Editing an antibody against a Hymenobacter protein

The target was a carboxypeptidase regulatory-like domain-containing protein from Hymenobacter: MREQEVVHFRTVPGKAPVLFGQVQAVDDAGRYPMATSSVSVDGKVYYTNALGAYRVPVAVGKHQLVVEHTGVRSSRASVKVEPGDSVQVNFYLRYAD

The starting binder was an antibody Fv, made of heavy and light variable domains: VH: EVQLQQSGAELVKPGASVKLSCTASGFTILNFNMHWVKQRPEQGLEWIGRIHPGTGDAKYDPKFQGKATITADTSSNTAYLQLSSLTSEDTAVYYCARHMRMRYWGQGTTLTVSS VL: DIVLTQSQKFMSTSVGDRVSVTCKASQNVGNKLAWYQQKPGQSPKALIYSAKKRASGVPDRFTGSGSGTDFTLTISNVQSEDLAEYFCQQQSRGLVTFGGGTKLEIK

Computed backbone of the complex, before any changes:
Amino acid sequence: MREQEVVHFRTVPGKAPVLFGQVQAVDDAGRYPMATSSVSVDGKVYYTNALGAYRVPVAVGKHQLVVEHTGVRSSRASVKVEPGDSVQVNFYLRYAD
Amino acid sequence: EVQLQQSGAELVKPGASVKLSCTASGFTILNFNMHWVKQRPEQGLEWIGRIHPGTGDAKYDPKFQGKATITADTSSNTAYLQLSSLTSEDTAVYYCARHMRMRYWGQGTTLTVSS
Amino acid sequence: DIVLTQSQKFMSTSVGDRVSVTCKASQNVGNKLAWYQQKPGQSPKALIYSAKKRASGVPDRFTGSGSGTDFTLTISNVQSEDLAEYFCQQQSRGLVTFGGGTKLEIK
């Protein structure tokens, strides 16, 4: 099972780069949005909305993401963002026992 | 500690409707499928359906479409099962469960449909 | 629809024995099969998920095996508290079905 999915988009010259995506929990029955998940980007915490989505403007460079929520295993990703990038990082979290 | 507390036993007449509840503590239902399961003494466990409370998406076994309506209220952390046009075949214990691989089931609600 | 068949409705055994409960799926469910225990008067309780993984707190005398269509729950060194009904369950394709159950008696 893939824990993350990373897609790079070159969208708008001159716009600040963004990291965005979905946080979903995964089990045998399917995938489910994880609202109010903690998405830490370089130590600063953001939260997913009711649909499990997040969007964080970031600087050009490497960024560390950590996703956490009660009842699931945490997930980490490292992504490099180039000028004008929008980088989608989707997280697929397994439920913890 | 995760717990699912179900509403009390119901005695109802044929043709009526009933709404059963399942209140969660120790977690928010927002992010977890909440399932309903029917058990009759001689017929084992039957899955009725489930809801994802965050999205409102509900899915039913075809046998229960038109019979059952599953809803959720995230502000009260409660899932609901509504059963309509009750008959004696609806006499059963009804369980709620947080997604079926986990150990968290409610205690069951006995529904008796009797003239 | 995926049908789960537990061919033995009723089984009798003795403390210390080894017993196997079988479950056959009408279609391939991969490893998306769970086992539940229901003691008299109680709610079902998860034993095994993903065909072979024990749920937290479940004794290691309970083991799950199989994949695809043929699955087995094995109870080694049966104890008196294992008196229960055992159900298999699948969640393939977003629908859930249960096997008909196997009642285990202990002499």

The site on the target combined strand residues Asp27, Tyr32, Pro33 and Thr36 with loop residues Asp28, Ala29, Met34, Ala35, His69 to Val72, Tyr95 and Asp97. Binder residues are marked heavy or light, and numbering runs sequentially along each chain, following no antibody scheme. Nothing here was measured; all structures and outcomes were computed. Each step edited the parent, meaning the best design up to that point.

The first step made heavy H52Y, in CDR-H2. The starting design had no reliable pose, so the histidine had no contacts to assign. With this edit, the binder was predicted to bind far more tightly, and it became the parent. Heavy Tyr52 lay against target Tyr32 and hydrogen-bonded to the backbone of target Pro33. A larger ring tipped with a hydroxyl can do both jobs at once, which probably anchored the pose.

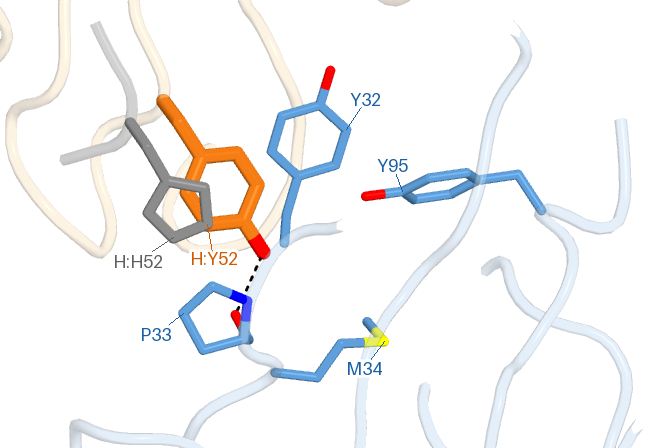
Heavy H52Y is shown with the old side chain in gray, the new one in orange, and target Tyr32, Pro33, Met34 and Tyr95 in blue. Dashes in these pictures mark polar contacts in a single prediction; the text counts only contacts that most of the models share.

The second step combined heavy F32W, Y52L and R101K. Heavy Phe32 had rested on target Gly71 and Tyr95, heavy Tyr52 had held target Tyr32 and Pro33, and heavy Arg101 had no steady partner. In predicted binding, the variant was severely impaired, and it was dropped. No dependable pose remained. Loss of the tyrosine was a plausible cause, though the edits were not separated.

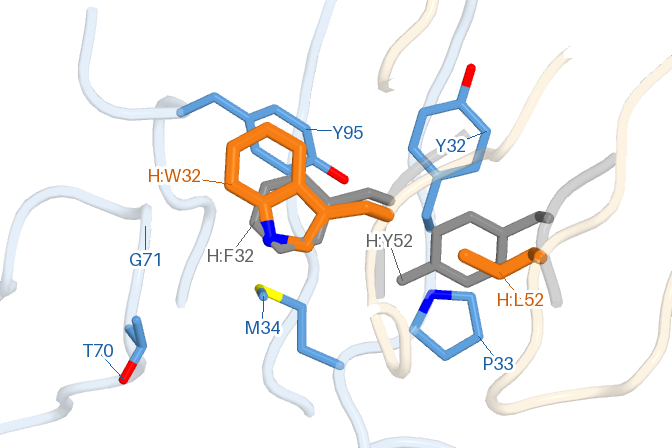
Heavy F32W and Y52L are shown near target Tyr32, Pro33, Gly71 and Tyr95.

The third step examined heavy R101Y alone, replacing that unengaged CDR-H3 arginine. Computed binding was essentially unaffected, and the parent stayed. Heavy Tyr101 touched and hydrogen-bonded to target Asp28, while heavy Arg103 and light Tyr49 gained hydrogen bonds to target Asp97. The added contacts brought no evident benefit, perhaps because exposed polar groups give up bonds to water in order to pair.

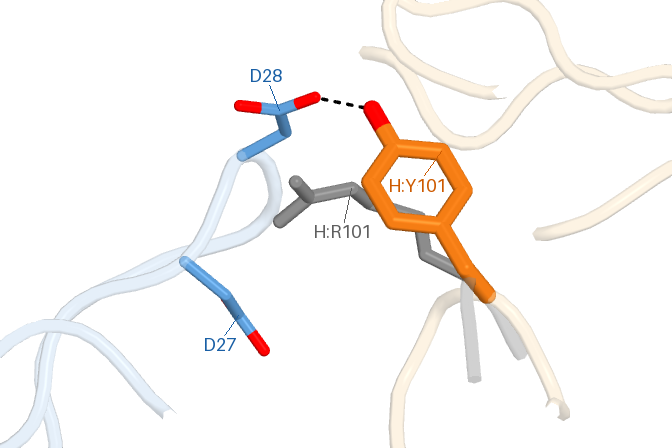
Heavy R101Y is shown beside target Asp27 and Asp28.

The fourth step paired heavy M100H with light Q91Y. The methionine had made no lasting contact, and the glutamine had only grazed target Asp28. Relative to the parent, predicted affinity was raised, and both edits were carried forward. Heavy His100 packed against target Asp27, and light Tyr91 against target Asp28. Elsewhere, heavy Leu30 reached target Ala35, heavy His99 hydrogen-bonded to target Asp27, and heavy Arg101 to the backbone of target Tyr95. Polar rings may suit this acidic patch because they cover it without making its surroundings wholly greasy.

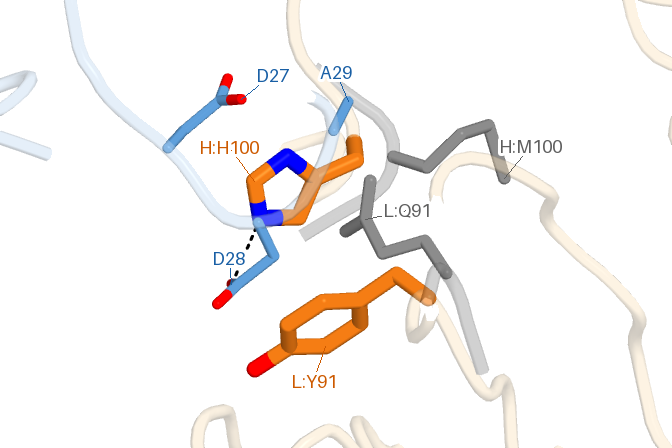
Heavy M100H and light Q91Y are shown with target Asp27, Asp28 and Ala29.

The fifth step made heavy N31H, in CDR-H1. The asparagine had packed against target Met34 and His69 and hydrogen-bonded to His69 and the Ala35 backbone, while its own backbone bonded to target Tyr95. Under this edit, modelled binding was worse, and the asparagine stayed. The histidine lost both contacts with target His69 but kept the rest. The salt bridge from light Lys32 to target Asp28 also went, as did the hydrogen bond from heavy Arg101. The ring probably could not reproduce the small amide's geometry.

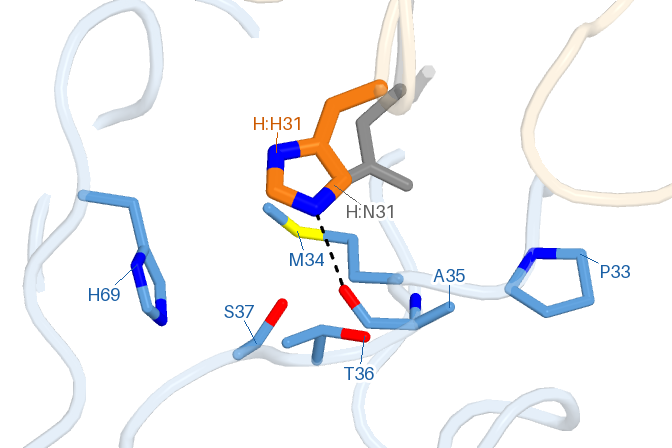
Heavy N31H is shown among target Met34, Ala35, Thr36 and His69.

The sixth step brought together heavy A58T, H99L and R101Y. Heavy Ala58 had no stable contact, heavy His99 had bonded to target Asp27 and leaned on Tyr95, and heavy Arg101 had engaged the target's Tyr95 backbone and Asp97. This binder was predicted to hold the target more tightly, and all three edits passed into the parent.

Of the new residues, only heavy Leu99 touched the target steadily, at Tyr95. Heavy Asn33 now hydrogen-bonded to target Asp27, and heavy Arg50 and Asp57 to target Tyr32. Some contacts went, including a salt bridge from heavy Arg98 to target Asp97 and the packing of heavy His100 against target Asp27. Leucine may have seated the neighbouring loops better, but its share of the gain was not isolated.

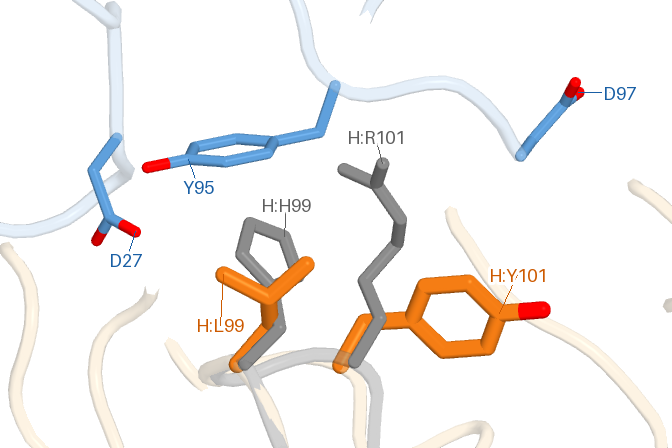
Heavy H99L and R101Y are shown with target Asp27, Tyr95 and Asp97.

The seventh step made heavy F32M and N33R. The phenylalanine had covered target Gly71 and Tyr95, and the asparagine had bonded to target Asp27. In computed binding, the variant was badly impaired and was set aside. Heavy Met32 kept the same partners, and heavy Arg33 formed a salt bridge with target Asp27 and pressed on Tyr32. However, heavy Arg50 and Asp57 lost their hydrogen bonds to that tyrosine. The long arginine may have crowded them out.

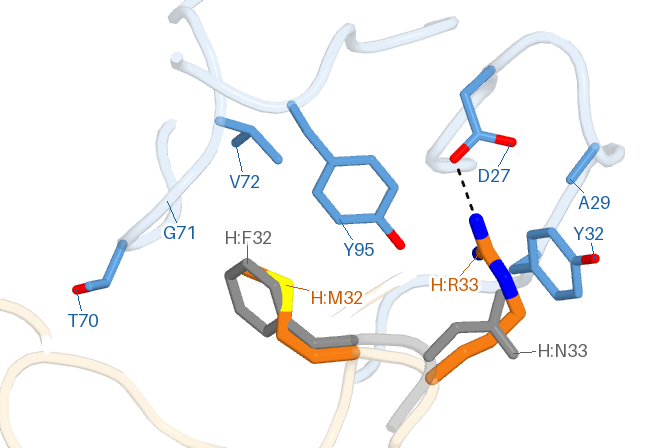
Heavy F32M and N33R are shown near target Asp27, Tyr32, Gly71 and Tyr95.

The eighth step examined heavy L99M, where leucine had lain against target Tyr95. Predicted binding was greatly diminished, so the leucine remained. Methionine still reached that tyrosine, but heavy Asn33 lost its bond to target Asp27, and heavy Arg50 and Asp57 lost theirs to target Tyr32. These were the three bonds gained in the sixth step, which suggested that leucine's particular shape supported contacts beyond its own.

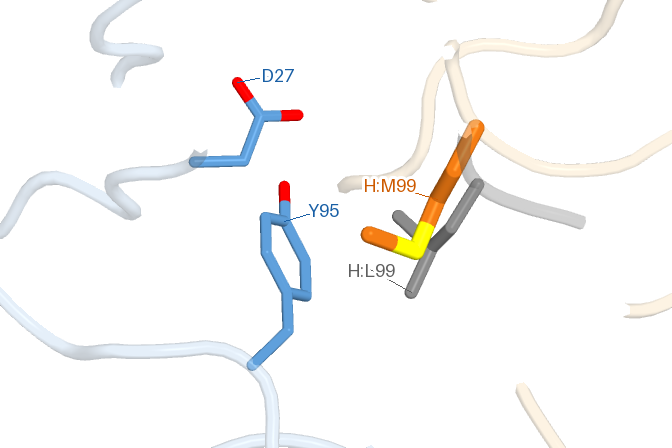
Heavy L99M is shown with target Asp27 and Tyr95.

The ninth step combined heavy N31T, heavy L99V and light Y91N. Heavy Asn31 had made its cluster of contacts around target Met34 and His69, while the leucine had touched target Tyr95 and the tyrosine target Asp28. Against the parent, expected affinity was sharply lowered, and nothing was kept. Heavy Thr31 lacked the bond to the target's Ala35 backbone, heavy Val99 still met target Tyr95, and light Asn91 scarcely reached target Asp28. Heavy Asn33 and Arg50 also lost hydrogen bonds. Several separate losses probably added up.

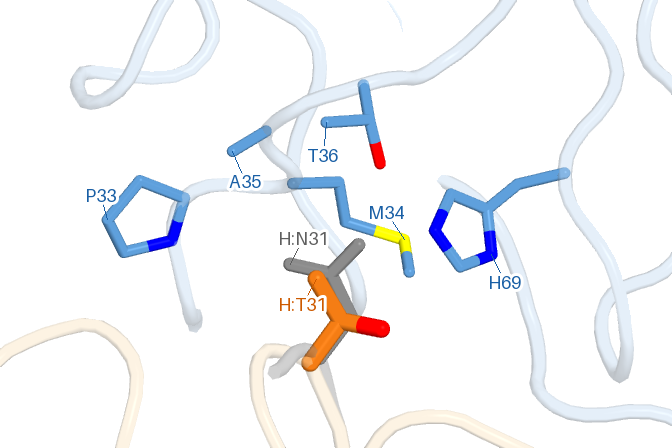
Heavy N31T is shown among target Met34, Ala35, Thr36 and His69.

The tenth step made heavy R50Y, heavy H100E and light Y91S. Heavy Arg50 had bonded to target Tyr32, and light Tyr91 had covered target Asp28. In this parent, heavy His100 had hydrogen-bonded to target Asp27 and packed against Asp28 and Ala29. Under these edits, predicted binding was far worse, and the parent stood. The variant could not be placed reliably, leaving no contacts to interpret. Glutamate facing two aspartates would be repelled, which may have contributed.

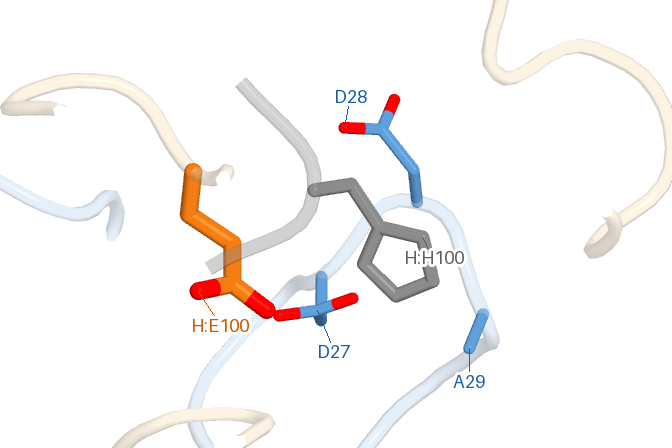
Heavy H100E, laid onto the parent's pose, is shown beside target Asp27, Asp28 and Ala29.

The eleventh step combined heavy L30V, R50G and H100F. The old residues had contacted target Ala35, Tyr32 and the Asp27 to Ala29 stretch, respectively. This binder was modelled as binding much more loosely and was discarded. Heavy Val30 and Gly50 had no steady partners, heavy Phe100 touched only target Ala29, and heavy Asp57 let go of target Tyr32. The shorter residues presumably fell out of reach, and phenylalanine offered a ring without histidine's hydrogen-bonding nitrogens.

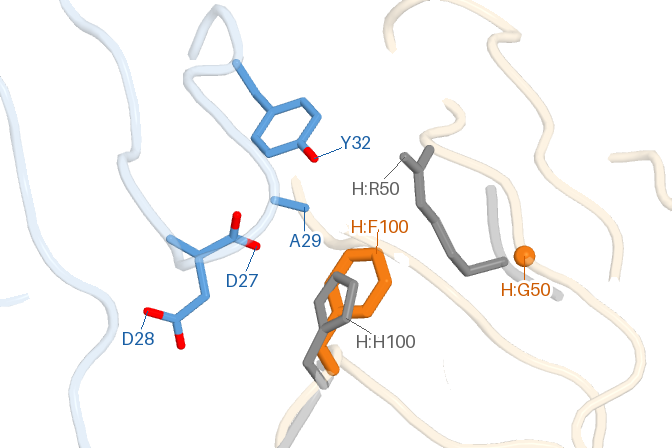
Heavy H100F and R50G are shown with target Asp27, Asp28, Ala29 and Tyr32.

The twelfth step paired heavy D57L with heavy H100E. The aspartate had both touched and hydrogen-bonded to target Tyr32, and the histidine had spanned target Asp27 to Ala29. In predicted binding, the variant was heavily impaired and went no further. Heavy Leu57 made no stable contact, heavy Glu100 kept only target Ala29, and heavy Asn33 and Arg50 lost their hydrogen bonds. A leucine side chain cannot accept a bond from a hydroxyl, and glutamate again brought like charges together; either could have accounted for the decline.

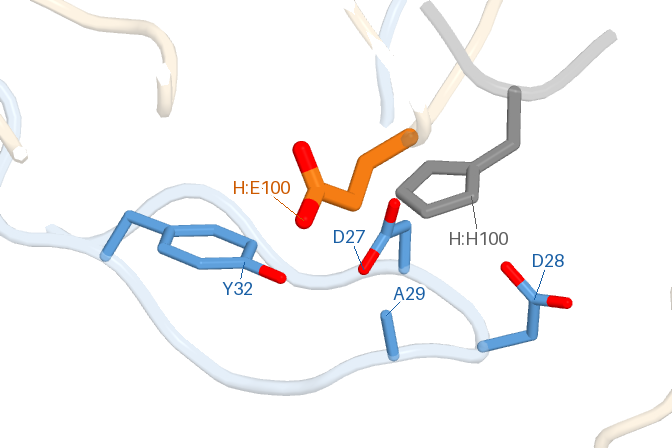
Heavy H100E is shown near target Asp27, Asp28, Ala29 and Tyr32.

The thirteenth step examined heavy N33K with heavy L99M, replacing partners of target Asp27 and Tyr95. Computed binding was strongly diminished, and the parent was retained. Heavy Lys33 made a salt bridge to target Asp27 and a hydrogen bond to Tyr32, and heavy Met99 stayed on target Tyr95. Meanwhile, heavy Asp57 and His100 lost their hydrogen bonds. Because the methionine had been very costly alone, the lysine's own effect was unclear, but its salt bridge did not rescue the design.

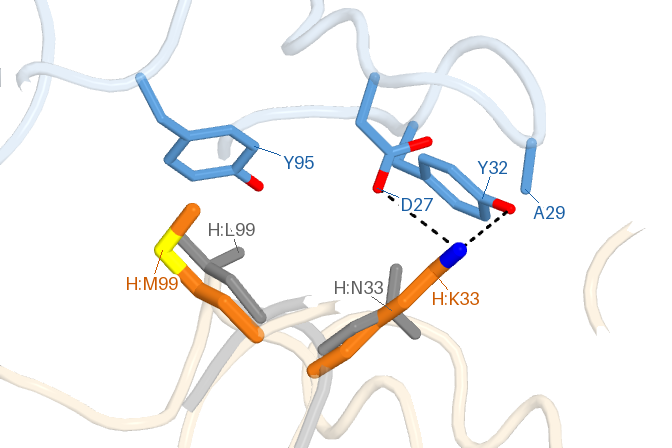
Heavy N33K and L99M are shown with target Asp27, Ala29, Tyr32 and Tyr95.

The fourteenth step made heavy Y52H and L99H, restoring two starting residues. The tyrosine had engaged target Tyr32 and Pro33, and the leucine target Tyr95. Relative to the parent, predicted affinity fell steeply, and neither edit was kept. As at the start, no trustworthy pose emerged. The other accumulated edits apparently could not hold the complex in place without this pair.

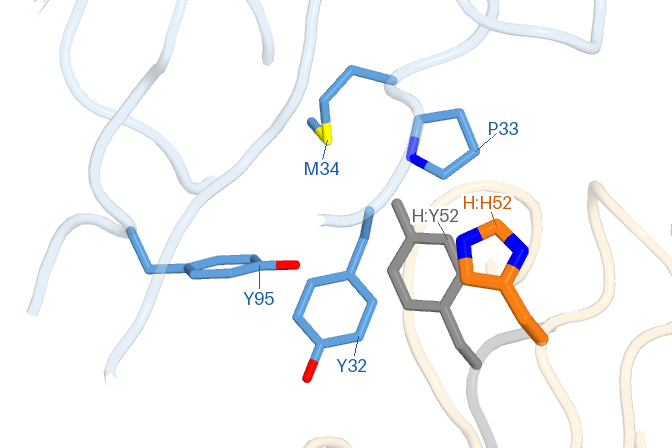
Heavy Y52H is shown beside target Tyr32, Pro33, Met34 and Tyr95.

The fifteenth step made light R93T and G94Y, in CDR-L3. The arginine had brushed target Asp28, and the glycine had formed a backbone-to-backbone hydrogen bond with it. Under these edits, modelled binding was worse, and the parent stayed. Both new residues merely skimmed target Ala29, and the backbone bond disappeared, along with contacts from heavy Leu30, Asn33 and Arg50. Glycine permits backbone angles that other residues resist, which may have allowed that close approach.

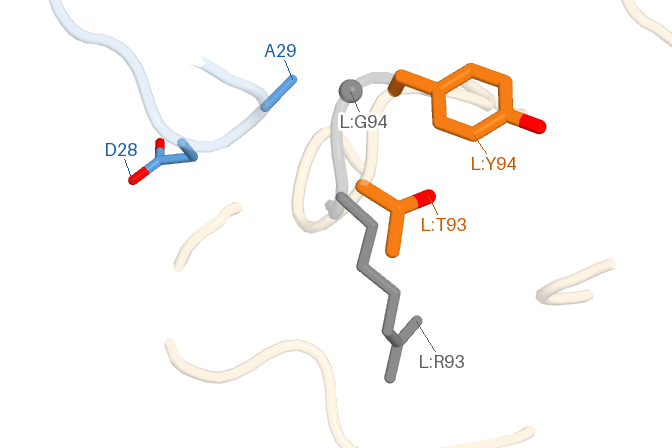
Light R93T and G94Y are shown with target Asp28 and Ala29.

The sixteenth step combined heavy L30D, heavy F32W and light G94R. The leucine had touched target Ala35, the phenylalanine target Gly71 and Tyr95, and the glycine the backbone of target Asp28. This binder was predicted to bind far more loosely and was dropped. Heavy Trp32 kept its partners, but heavy Asp30 had no steady one, and light Arg94 only grazed target Ala29. Heavy Arg50 and Asp57 lost their bonds to target Tyr32. The missing nonpolar contact, the missing glycine and the bulkier ring could each have played a part.

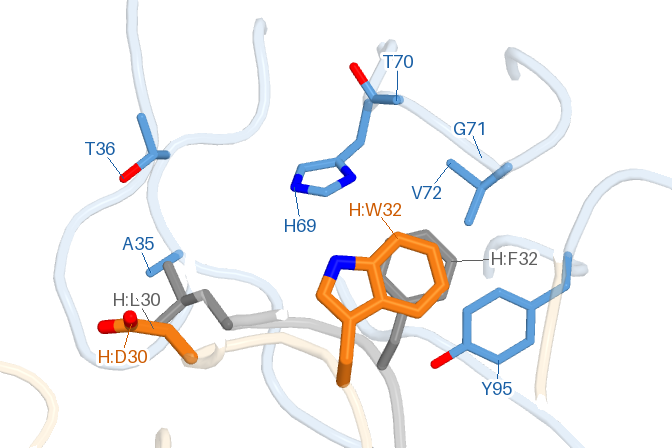
Heavy F32W and L30D are shown near target Ala35, His69, Gly71 and Tyr95.

The seventeenth step made heavy N33T, where asparagine had hydrogen-bonded to target Asp27. In expected binding, the variant was impaired, and the asparagine was retained. Threonine rested against target Tyr32 instead, heavy Asp57 lost hold of that ring, and light Gly94 lost its backbone bond. Arginine and lysine at this position had also touched target Tyr32 in variants that lost the heavy Asp57 contacts, so asparagine's advantage may have been reaching the target's aspartate without intruding on the tyrosine.

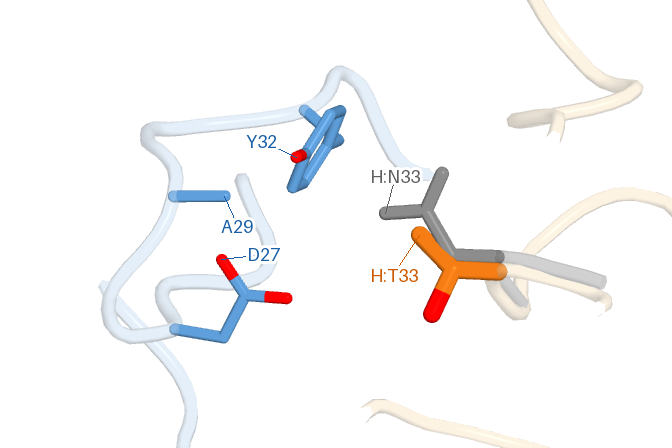
Heavy N33T is shown with target Asp27, Ala29 and Tyr32.

The best design overall was the parent formed in the sixth step. It carried heavy H52Y, A58T, H99L, M100H and R101Y with light Q91Y, had a confidently modelled interface, and was predicted to bind far better than the start.

Its sequence was: VH: EVQLQQSGAELVKPGASVKLSCTASGFTILNFNMHWVKQRPEQGLEWIGRIYPGTGDTKYDPKFQGKATITADTSSNTAYLQLSSLTSEDTAVYYCARLHYMRYWGQGTTLTVSS VL: DIVLTQSQKFMSTSVGDRVSVTCKASQNVGNKLAWYQQKPGQSPKALIYSAKKRASGVPDRFTGSGSGTDFTLTISNVQSEDLAEYFCQQYSRGLVTFGGGTKLEIK

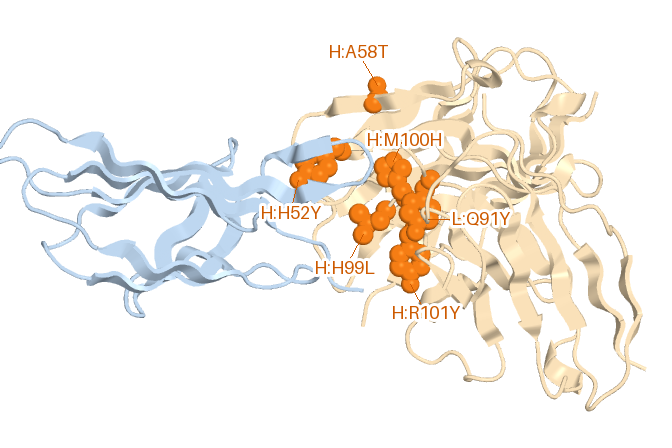
The whole final complex is shown with the target in pale blue, the binder in pale orange, and side chains that differ from the start as orange spheres.

Taken together, the predictions favored a binder fitted closely around two target tyrosines. At target Tyr32 and Pro33, they favored a hydroxyl-bearing ring, heavy Tyr52, the clearest single gain. Heavy Arg50 and Asp57 added hydrogen bonds there, though they were only edited alongside other positions, and heavy Thr55 added packing. At target Tyr95, the preferred partners were the branched, nonpolar heavy Leu99 and, less directly tested, the aromatic heavy Phe32. Small amides suited heavy position 31, facing target Met34, Ala35 and His69, and heavy position 33, facing target Asp27, while heavy Leu30 covered target Ala35.

Around target Asp27 and Asp28, the predictions favored polar rings at heavy 100 and light 91 and glycine at light 94, with light Lys32 supplying a salt bridge. Light Tyr49 held target Asp97. They disfavored methionine at heavy 99 and histidine at heavy 31, as well as variants with glutamate at heavy 100, long positive side chains at heavy 33, or bulk at light 94. Even with a new salt bridge, variants that loosened the hydrogen bonds around target Tyr32 were predicted to bind more weakly.